# Antibody Fv design against human RBM26

The target was a segment of human RNA-binding protein 26 (RBM26). The site consisted mainly of loops and a neighbouring strand, which presented basic side chains, asparagines and a phenylalanine to an antibody Fv.

Target sequence: TKLELRKVPPELNNISKLNEHFSRFGTLVNLQVAYNGDPEGALIQFATYEEAKKAISSTEAVLNNRFIKVYWHRE

Starting Fv: VH: QVQLQESGAGLVKPSETLSLTCGVAGGSFSGYYWSWIRQPPGKGLEWIGEIYHSGSTNYNPSLKSRVTISVDTSKSQFSLKLSSVTAADTAVYYCARSPFFDYADTGWFDYWGQGTLVTVSS VL: DIQMTQSPSILSASVGDRVTITCRASQSISSWLAWYQQKPGKAPTLVIYDASSLESGVPSRFSGTESGTEFTLTISSLQPDDFATYYCQQYDRYPLTFGQGTKLEIK

Predicted starting complex, target first:
């Protein structure tokens, strides 16, 4: 249910921007910017696996930036 | 094979708008970013901006206030408008394609048009 | 913006020579760098992508390597068809930027 972002430009790496983009795919239950000490990193957690899968499978660029990377988060 | 071809007026007066269209043949329009890149005579390459088939755009900040890129997916075409031109905008203008995958960096340009010279002259 | 600085600006060489062209990024770009060849009056053509991957149809005498922020294009045995201008381009982040070019001339 958790997705990890990398290479998020710092000016876009904020709660408002990430929520604006990712809430289209489902209900967000956790959202962390600058994840794990990386100013370009973020963590996105959806309420369900299907919502997270919908988000990672999207063909639309994250925050209109095709260089932002999305991964399944591993604990 | 994918082929890209630029078209538009080759001579534009200062302060007017430069307008070009790129026709795309022989491949899918969807799933790619479509760019405009220019090269002043005898000089290097400058990325102007790009558009996705959805209409989403990204522009070089150096030109952002004067650039509009648009797409017509039904015609497999995309276009460039550059307003308020000066002699500094004289260049060969190329259209080019790059692939896109969410999980990979793919910002190279695998197909280019032949280029069209646009001269800005009074 | 990431600046790409190429060296040398002009390289004179003979057929059969091994030549090396260098491109330095102003900050880390991982491996997200392409090399292009451009002949006079023609559009650039892709030679190398992802710093070291050879584009389909490009002769194996072309190769790319990276070390930190420095990227190198090598032609192992120069052929007459290789005299052209070469550009590097980064695609790590916006805006996409090119090096200034290296003109490879016959000696």
């Amino acid at each position: 249910t958790k997705l990890e972002l990398r290479k998020v430009p710092p000016e876009l790496n904020n709660i408002s921007k990430l929520n604006e983009h990712f809430s289209r795919f489902g209900t967000l239950v956790n959202l962390q910017v600058a994840y794990n000490g990386d100013p370009e990193g973020a963590l996105i957690q959806f309420a369900t696996y299907e919502e997270a899968k919908k988000a990672i499978s999207s063909t639309e660029a994250v925050l209109n930036n095709r260089f932002i990377k999305v991964y399944w988060h591993r604990e | 094979q994918v082929q890209l071809q630029e078209s538009g007026a080759g001579l534009v007066k200062p302060s007017e708008t430069l307008s070009l269209t790129c026709g795309v043949a022989g491949g899918s329009f969807s799933g790619y970013y479509w760019s405009w890149i220019r090269q002043p005579p005898g000089k290097g390459l400058e990325w102007i901006g790009e558009i996705y088939h959805s209409g989403s755009t990204n522009y070089n900040p150096s030109l952002k206030s004067r650039v509009t890129i648009s797409v017509d997916t039904s015609k497999s075409q995309f276009s460039l408008k550059l307003s308020s031109v000066t002699a500094a905008d004289t260049a060969v203008y190329y259209c080019a394609r790059s692939p896109f995958f969410d999980y990979a960096d793919t910002g190279w340009f695998d197909y280019w048009g032949q280029g069209t010279l646009v001269t800005v002259s009074s | 913006d990431i600046q790409m600085t190429q060296s040398p600006s002009i390289l004179s060489a003979s057929v059969g020579d091994r030549v090396t062209i260098t491109c330095r990024a102003s900050q880390s770009i991982s491996s997200w760098l392409a090399w292009y060849q451009q002949k006079p009056g023609k559009a650039p053509t892709l030679v190398i992508y992802d710093a070291s991957s050879l584009e389909s149809g490009v002769p194996s005498r072309f190769s790319g390597t990276e070390s930190g922020t420095e990227f190198t294009l090598t032609i192992s045995s120069l052929q007459p068809d290789d005299f052209a201008t070469y550009y590097c381009q980064q695609y790590d982040r916006y805006p996409l930027t090119f090096g200034q070019g290296t003109k490879l001339e016959i000696k």

All structures and outcomes below came from computation, and none was measured in an experiment. Antibody residues are labelled heavy or light, and numbering runs sequentially along each chain. Each design was made from, and compared with, the best sequence up to that point, called the parent sequence.

In the starting model, target R66 formed a salt bridge with heavy E50, hydrogen-bonded to heavy S98 and lay against heavy Y33 and F100. Light Y91, Y94 and L96 gathered around target F67. Heavy D105 paired with target K7 and K69, and light D92 also paired with K7.

1. Heavy E50Y + F100D was predicted to impair binding severely. Heavy E50 had balanced the charge of target R66, while heavy F100 had rested on that arginine and on target A61. The variant could not be placed reliably, so its contacts were unknown. Disturbing both the charge partner and an aromatic neighbour of R66 was a plausible cause, and the starting Fv remained the parent sequence.

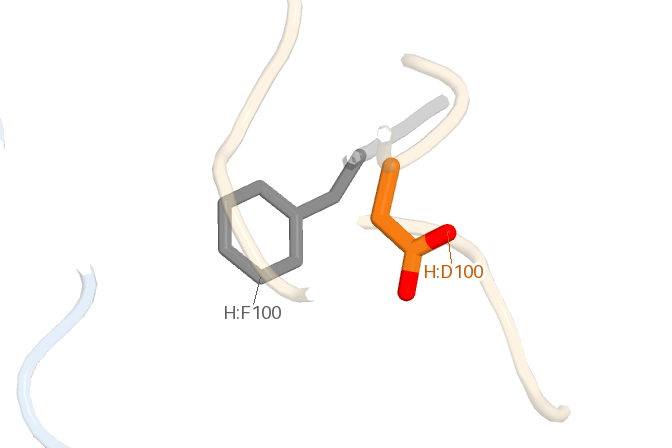
Heavy F100D, with the old binder overlaid on the new pose, the old side chain gray and the new one orange; target residues, blue in close-ups, were too distant to draw. The close-ups each come from a single predicted structure, whose polar contacts are dashed; the text counts only contacts that most of the models share.

2. Heavy Y33E + G107D made the Fv far less likely to bind, by the model, and was dropped. Heavy Y33 had lain against target R66, and heavy G107 had only grazed target R66 and F67. No dependable pose emerged. Although acids can pair with arginine, the lost ring may have mattered more, or aspartate may not have fitted where glycine had been.

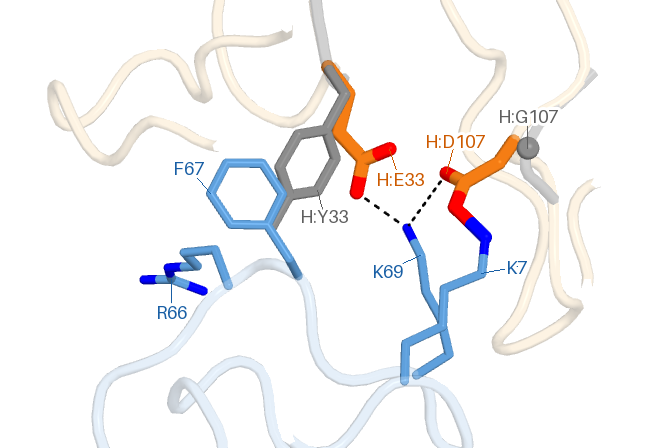
Heavy Y33E + G107D with target K7, R66, F67 and K69, the old binder overlaid on the new pose.

3. Heavy S56N + A104T was expected to help greatly and gave the new parent sequence. In CDR-H2, heavy N56 settled against target N64, which the serine had hardly reached. In CDR-H3, heavy A104 had made a backbone hydrogen bond to target K69, whereas threonine packed against target Y71. Neighbouring heavy Y103 gained contact with target E60 and A61, including a hydrogen bond to the E60 backbone. These gains apparently outweighed losing the heavy D105 salt bridge to target K69 and the light D92 backbone hydrogen bond to target K7. Neither substitution was tested alone.

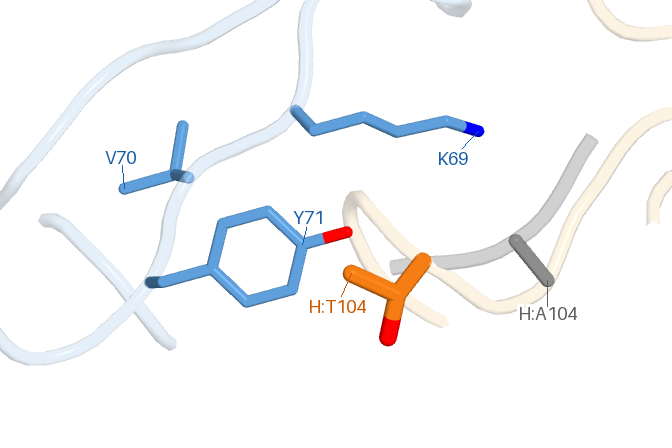
Heavy A104T with target K69, V70 and Y71.

4. With heavy N58L + Y103F, predicted binding was greatly impaired, and the parent sequence stood. Heavy N58 had hydrogen-bonded to the backbone of target N64. Heavy Y103 had done the same at target E60 while also touching I56, A61, V62 and V70. The model found no trustworthy arrangement for the variant. Both substitutions removed polar groups, suggesting that hydrophobic bulk could not replace hydrogen bonding at one or both positions.

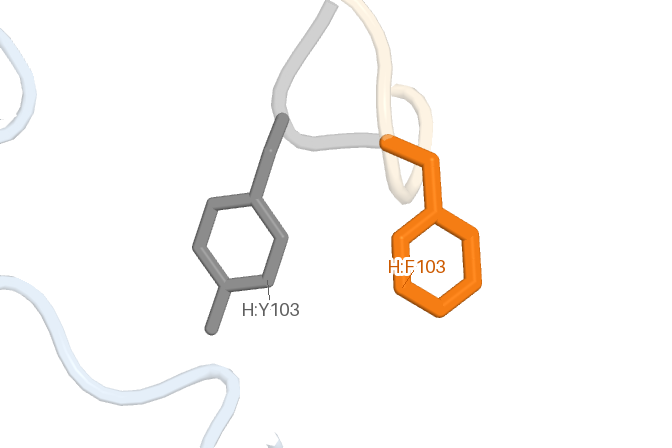
Heavy Y103F, with the old binder overlaid on the new pose and no target residue near enough to draw.

5. Heavy Y33E + light Y91M + light D92W was expected to hurt badly and was not kept. In the parent sequence, heavy Y33 had contacted target R66, light Y91 had contacted target F67, and light D92 had formed a salt bridge with target K7. The new pose was too uncertain to interpret. Aromatic packing and a charge pair were disturbed together, so the loss could not be assigned to one substitution.

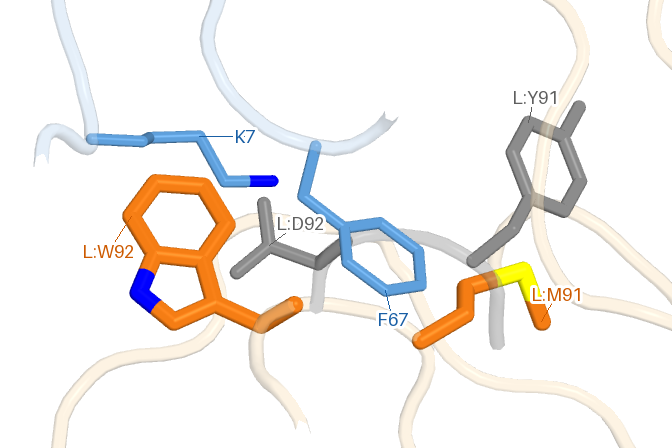
Light Y91M + D92W with target K7 and F67.

6. Heavy G31N + heavy N56S + light S30D was predicted to improve binding and was carried forward. In CDR-H1, heavy N31 touched and hydrogen-bonded to target T59, where glycine had made no lasting contact. In CDR-L1, light D30 turned a marginal contact with target K7 into a salt bridge. Either addition could have explained the gain. Restoring heavy S56 gave up most of that position's contact with target N64, which suggested that the asparagine from design 3 was dispensable.

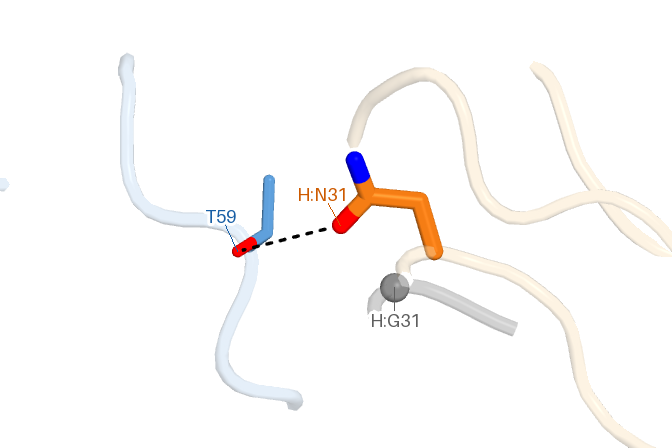
Heavy G31N with target T59.

7. Heavy F101Y + heavy D102K + light D50K left the Fv about as likely to bind, by the model, and the parent sequence was retained. None of the original residues had touched the target consistently. Heavy Y101 now made a backbone hydrogen bond to target K69, and heavy K102 bonded to the backbone of target A55, S58, E60 and V70. Light K50 stayed out of contact. Meanwhile heavy N31 and F100 lost their hold on target T59, so the new bonds may simply have been traded for old contacts.

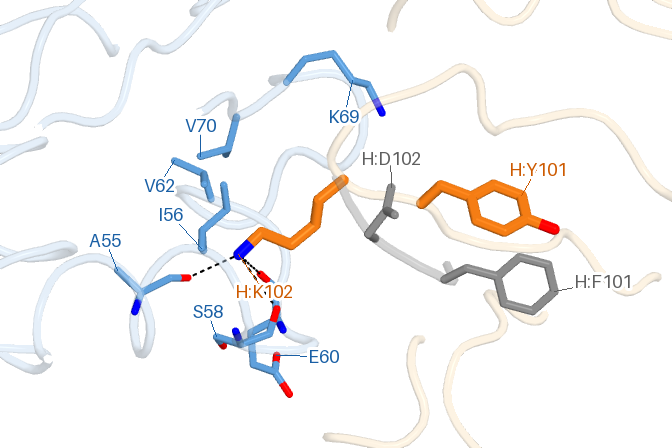
Heavy F101Y + D102K with target A55, S58, E60, K69 and V70.

8. Heavy E50Y + heavy S56L + heavy T106Y + light D92Q was predicted to impair binding sharply and was discarded. It removed the acids that had paired with target R66 and K7. It also put a large ring in place of heavy T106, which had hydrogen-bonded to R66 and touched target F67. Heavy S56 had only brushed target N64. No reliable complex was obtained, leaving lost charge pairing and crowding as possible explanations.

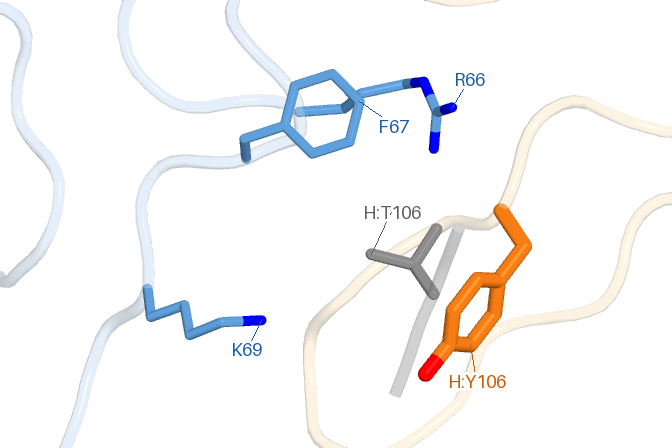
Heavy T106Y with target R66, F67 and K69.

9. Heavy F101Y + heavy D102S + light S31Y + light D50K was expected to help slightly, and this design became the parent sequence. None of these positions held a steady target contact before or after. Elsewhere, heavy T106 gained packing against target R66, and light R93 lost its salt bridge to target E40. The contacts did not clearly explain the small gain.

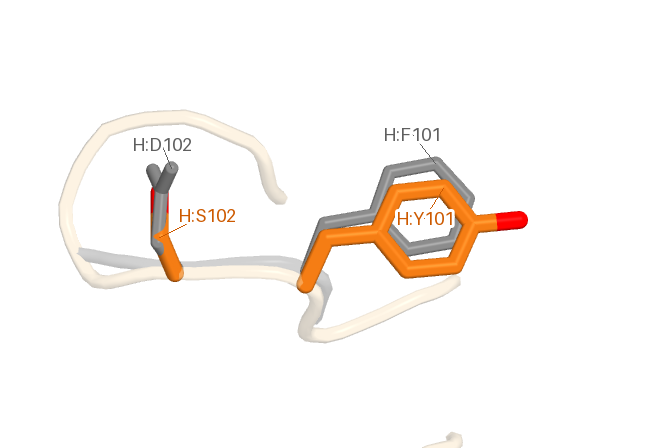
Heavy F101Y + D102S, with no target residue near enough to draw.

10. Heavy F100Y + light Y31S made binding less likely, by the model, and was not adopted. Heavy Y100 kept the phenylalanine's contacts with target T59, A61 and R66 but lost that with E60. Light position 31 remained clear of the target. New contacts elsewhere, including a hydrogen bond from heavy Y103 to target H21, did not compensate. The added hydroxyl may have fitted poorly against the target loop, although heavy F100Y was never tested alone.

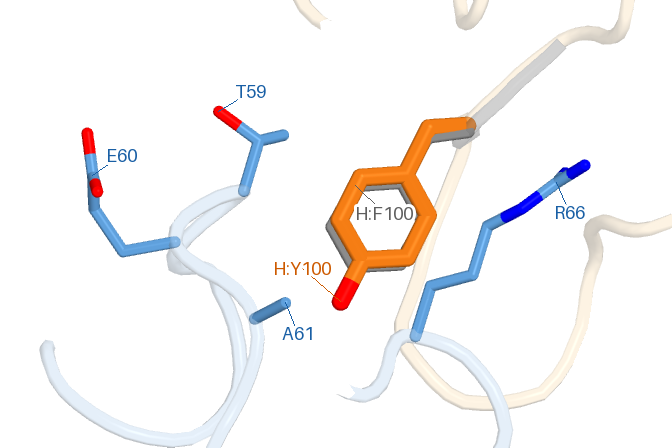
Heavy F100Y with target T59, E60, A61 and R66.

11. Heavy S98N + light Y31S was predicted to leave binding essentially unchanged, so the parent sequence stayed. Heavy N98 preserved the serine's hydrogen bond to target R66 and added packing, while light position 31 again made no steady contact. Light Y94 gained a hydrogen bond to R66, but heavy T106 lost its packing there and heavy N58 lost its bond to target N64. The gains and losses appeared to cancel.

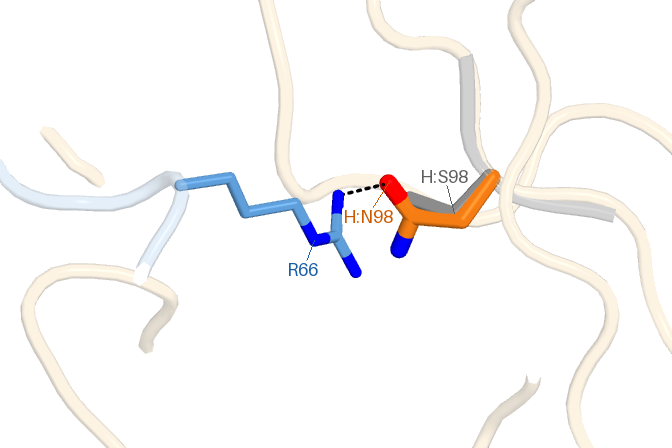
Heavy S98N with target R66.

12. Heavy T106I + light Y94D was expected to hurt greatly and was set aside. Lacking a hydroxyl, heavy I106 still touched target R66 but no longer hydrogen-bonded to it or reached target F67. Light D94 kept contact with F67 but lost the tyrosine's contact with target N65. Heavy T57 and N58 also lost their hydrogen bonds to target N64. Despite some gains elsewhere, the grip on this loop seemed to loosen, and a carboxylate was probably a poor neighbour for the F67 ring.

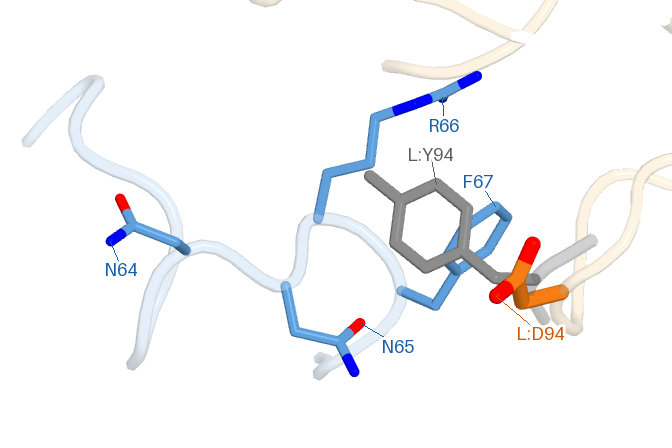
Light Y94D with target N64, N65, R66 and F67.

13. Light Y31S + K50D was expected neither to help nor to hurt, and the parent sequence was kept. Neither position engaged the target in either form, though light R93 regained its salt bridge to target E40. Because this reversed the light-chain half of design 9, it hinted that the slight gain there had come from the heavy-chain pair.

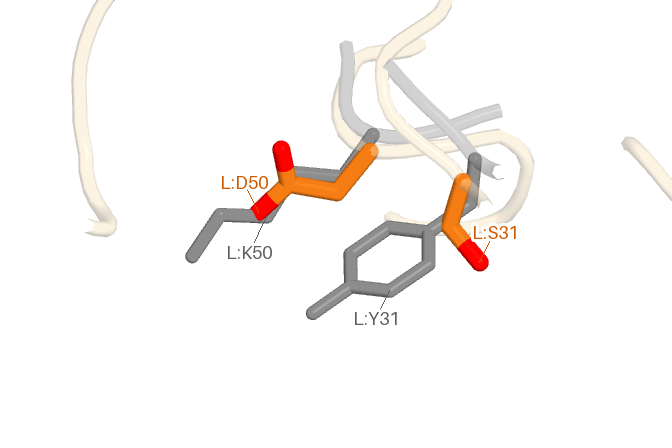
Light Y31S + K50D, with no target residue near enough to draw.

14. Heavy Y33S + Y103L left the Fv much less likely to bind, by the model, and was not carried forward. Heavy S33 still touched target R66. Heavy Y103 had spanned target I56, E60, A61, V62, K69 and V70, but leucine reached only V70 and made no hydrogen bond to E60. Heavy N31 and Y52 lost their bonds to target T59, with Y52 engaging target A61 and R66 instead. The smaller side chains probably left the interface underfilled and let it shift.

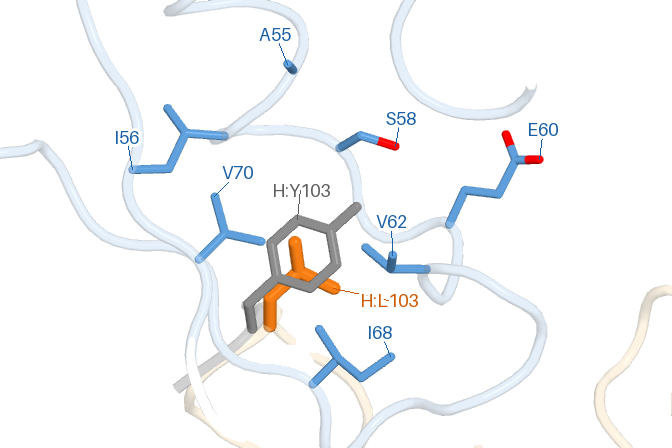
Heavy Y103L with target A55, I56, S58, E60, V62, I68 and V70.

The best sequence overall was design 9, which carried heavy G31N + F101Y + D102S + A104T and light S30D + S31Y + D50K. Its interface was modelled with confidence, and it was predicted to be far more likely to bind than the starting Fv.

Final Fv: VH: QVQLQESGAGLVKPSETLSLTCGVAGGSFSNYYWSWIRQPPGKGLEWIGEIYHSGSTNYNPSLKSRVTISVDTSKSQFSLKLSSVTAADTAVYYCARSPFYSYTDTGWFDYWGQGTLVTVSS VL: DIQMTQSPSILSASVGDRVTITCRASQSIDYWLAWYQQKPGKAPTLVIYKASSLESGVPSRFSGTESGTEFTLTISSLQPDDFATYYCQQYDRYPLTFGQGTKLEIK

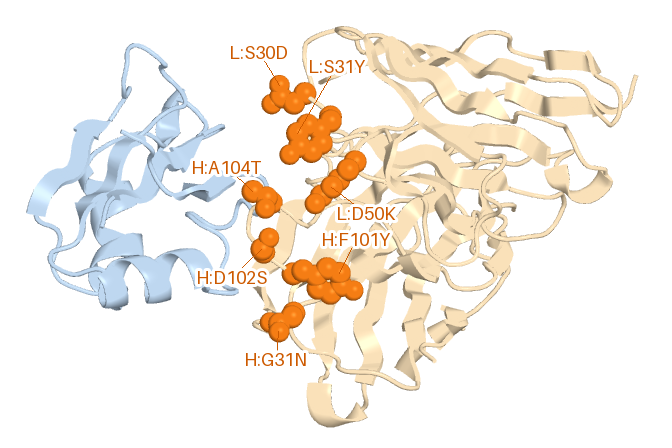
The final complex, with the target pale blue, the Fv pale orange and side chains that differ from the start as orange spheres.

The predictions favored a binder that enclosed target R66 and F67. For R66, this meant an acid at heavy 50, aromatic rings at heavy 33 and 100, and compact hydrogen-bonding side chains at heavy 98 (serine or asparagine) and 106 (threonine). For F67, it meant the aromatic and aliphatic surface of light Y91, Y94 and L96. Heavy Y103 covered the adjoining patch and, like heavy Y52 and N58, hydrogen-bonded to the target backbone.

At the edges, the favored designs had threonine at heavy 104 against target Y71, asparagine at heavy 31 by target T59, and acids at light 30 and 92 beside target K7. Heavy 101 and 102 and light 31 and 50 tolerated change. The predictions disfavored designs that removed the acid facing R66, replaced interface aromatics with small or acidic residues, stripped hydrogen-bonding groups from heavy 58, 103 or 106, or put tyrosine at heavy 100. Since every design combined substitutions, these preferences for single positions remained inferences.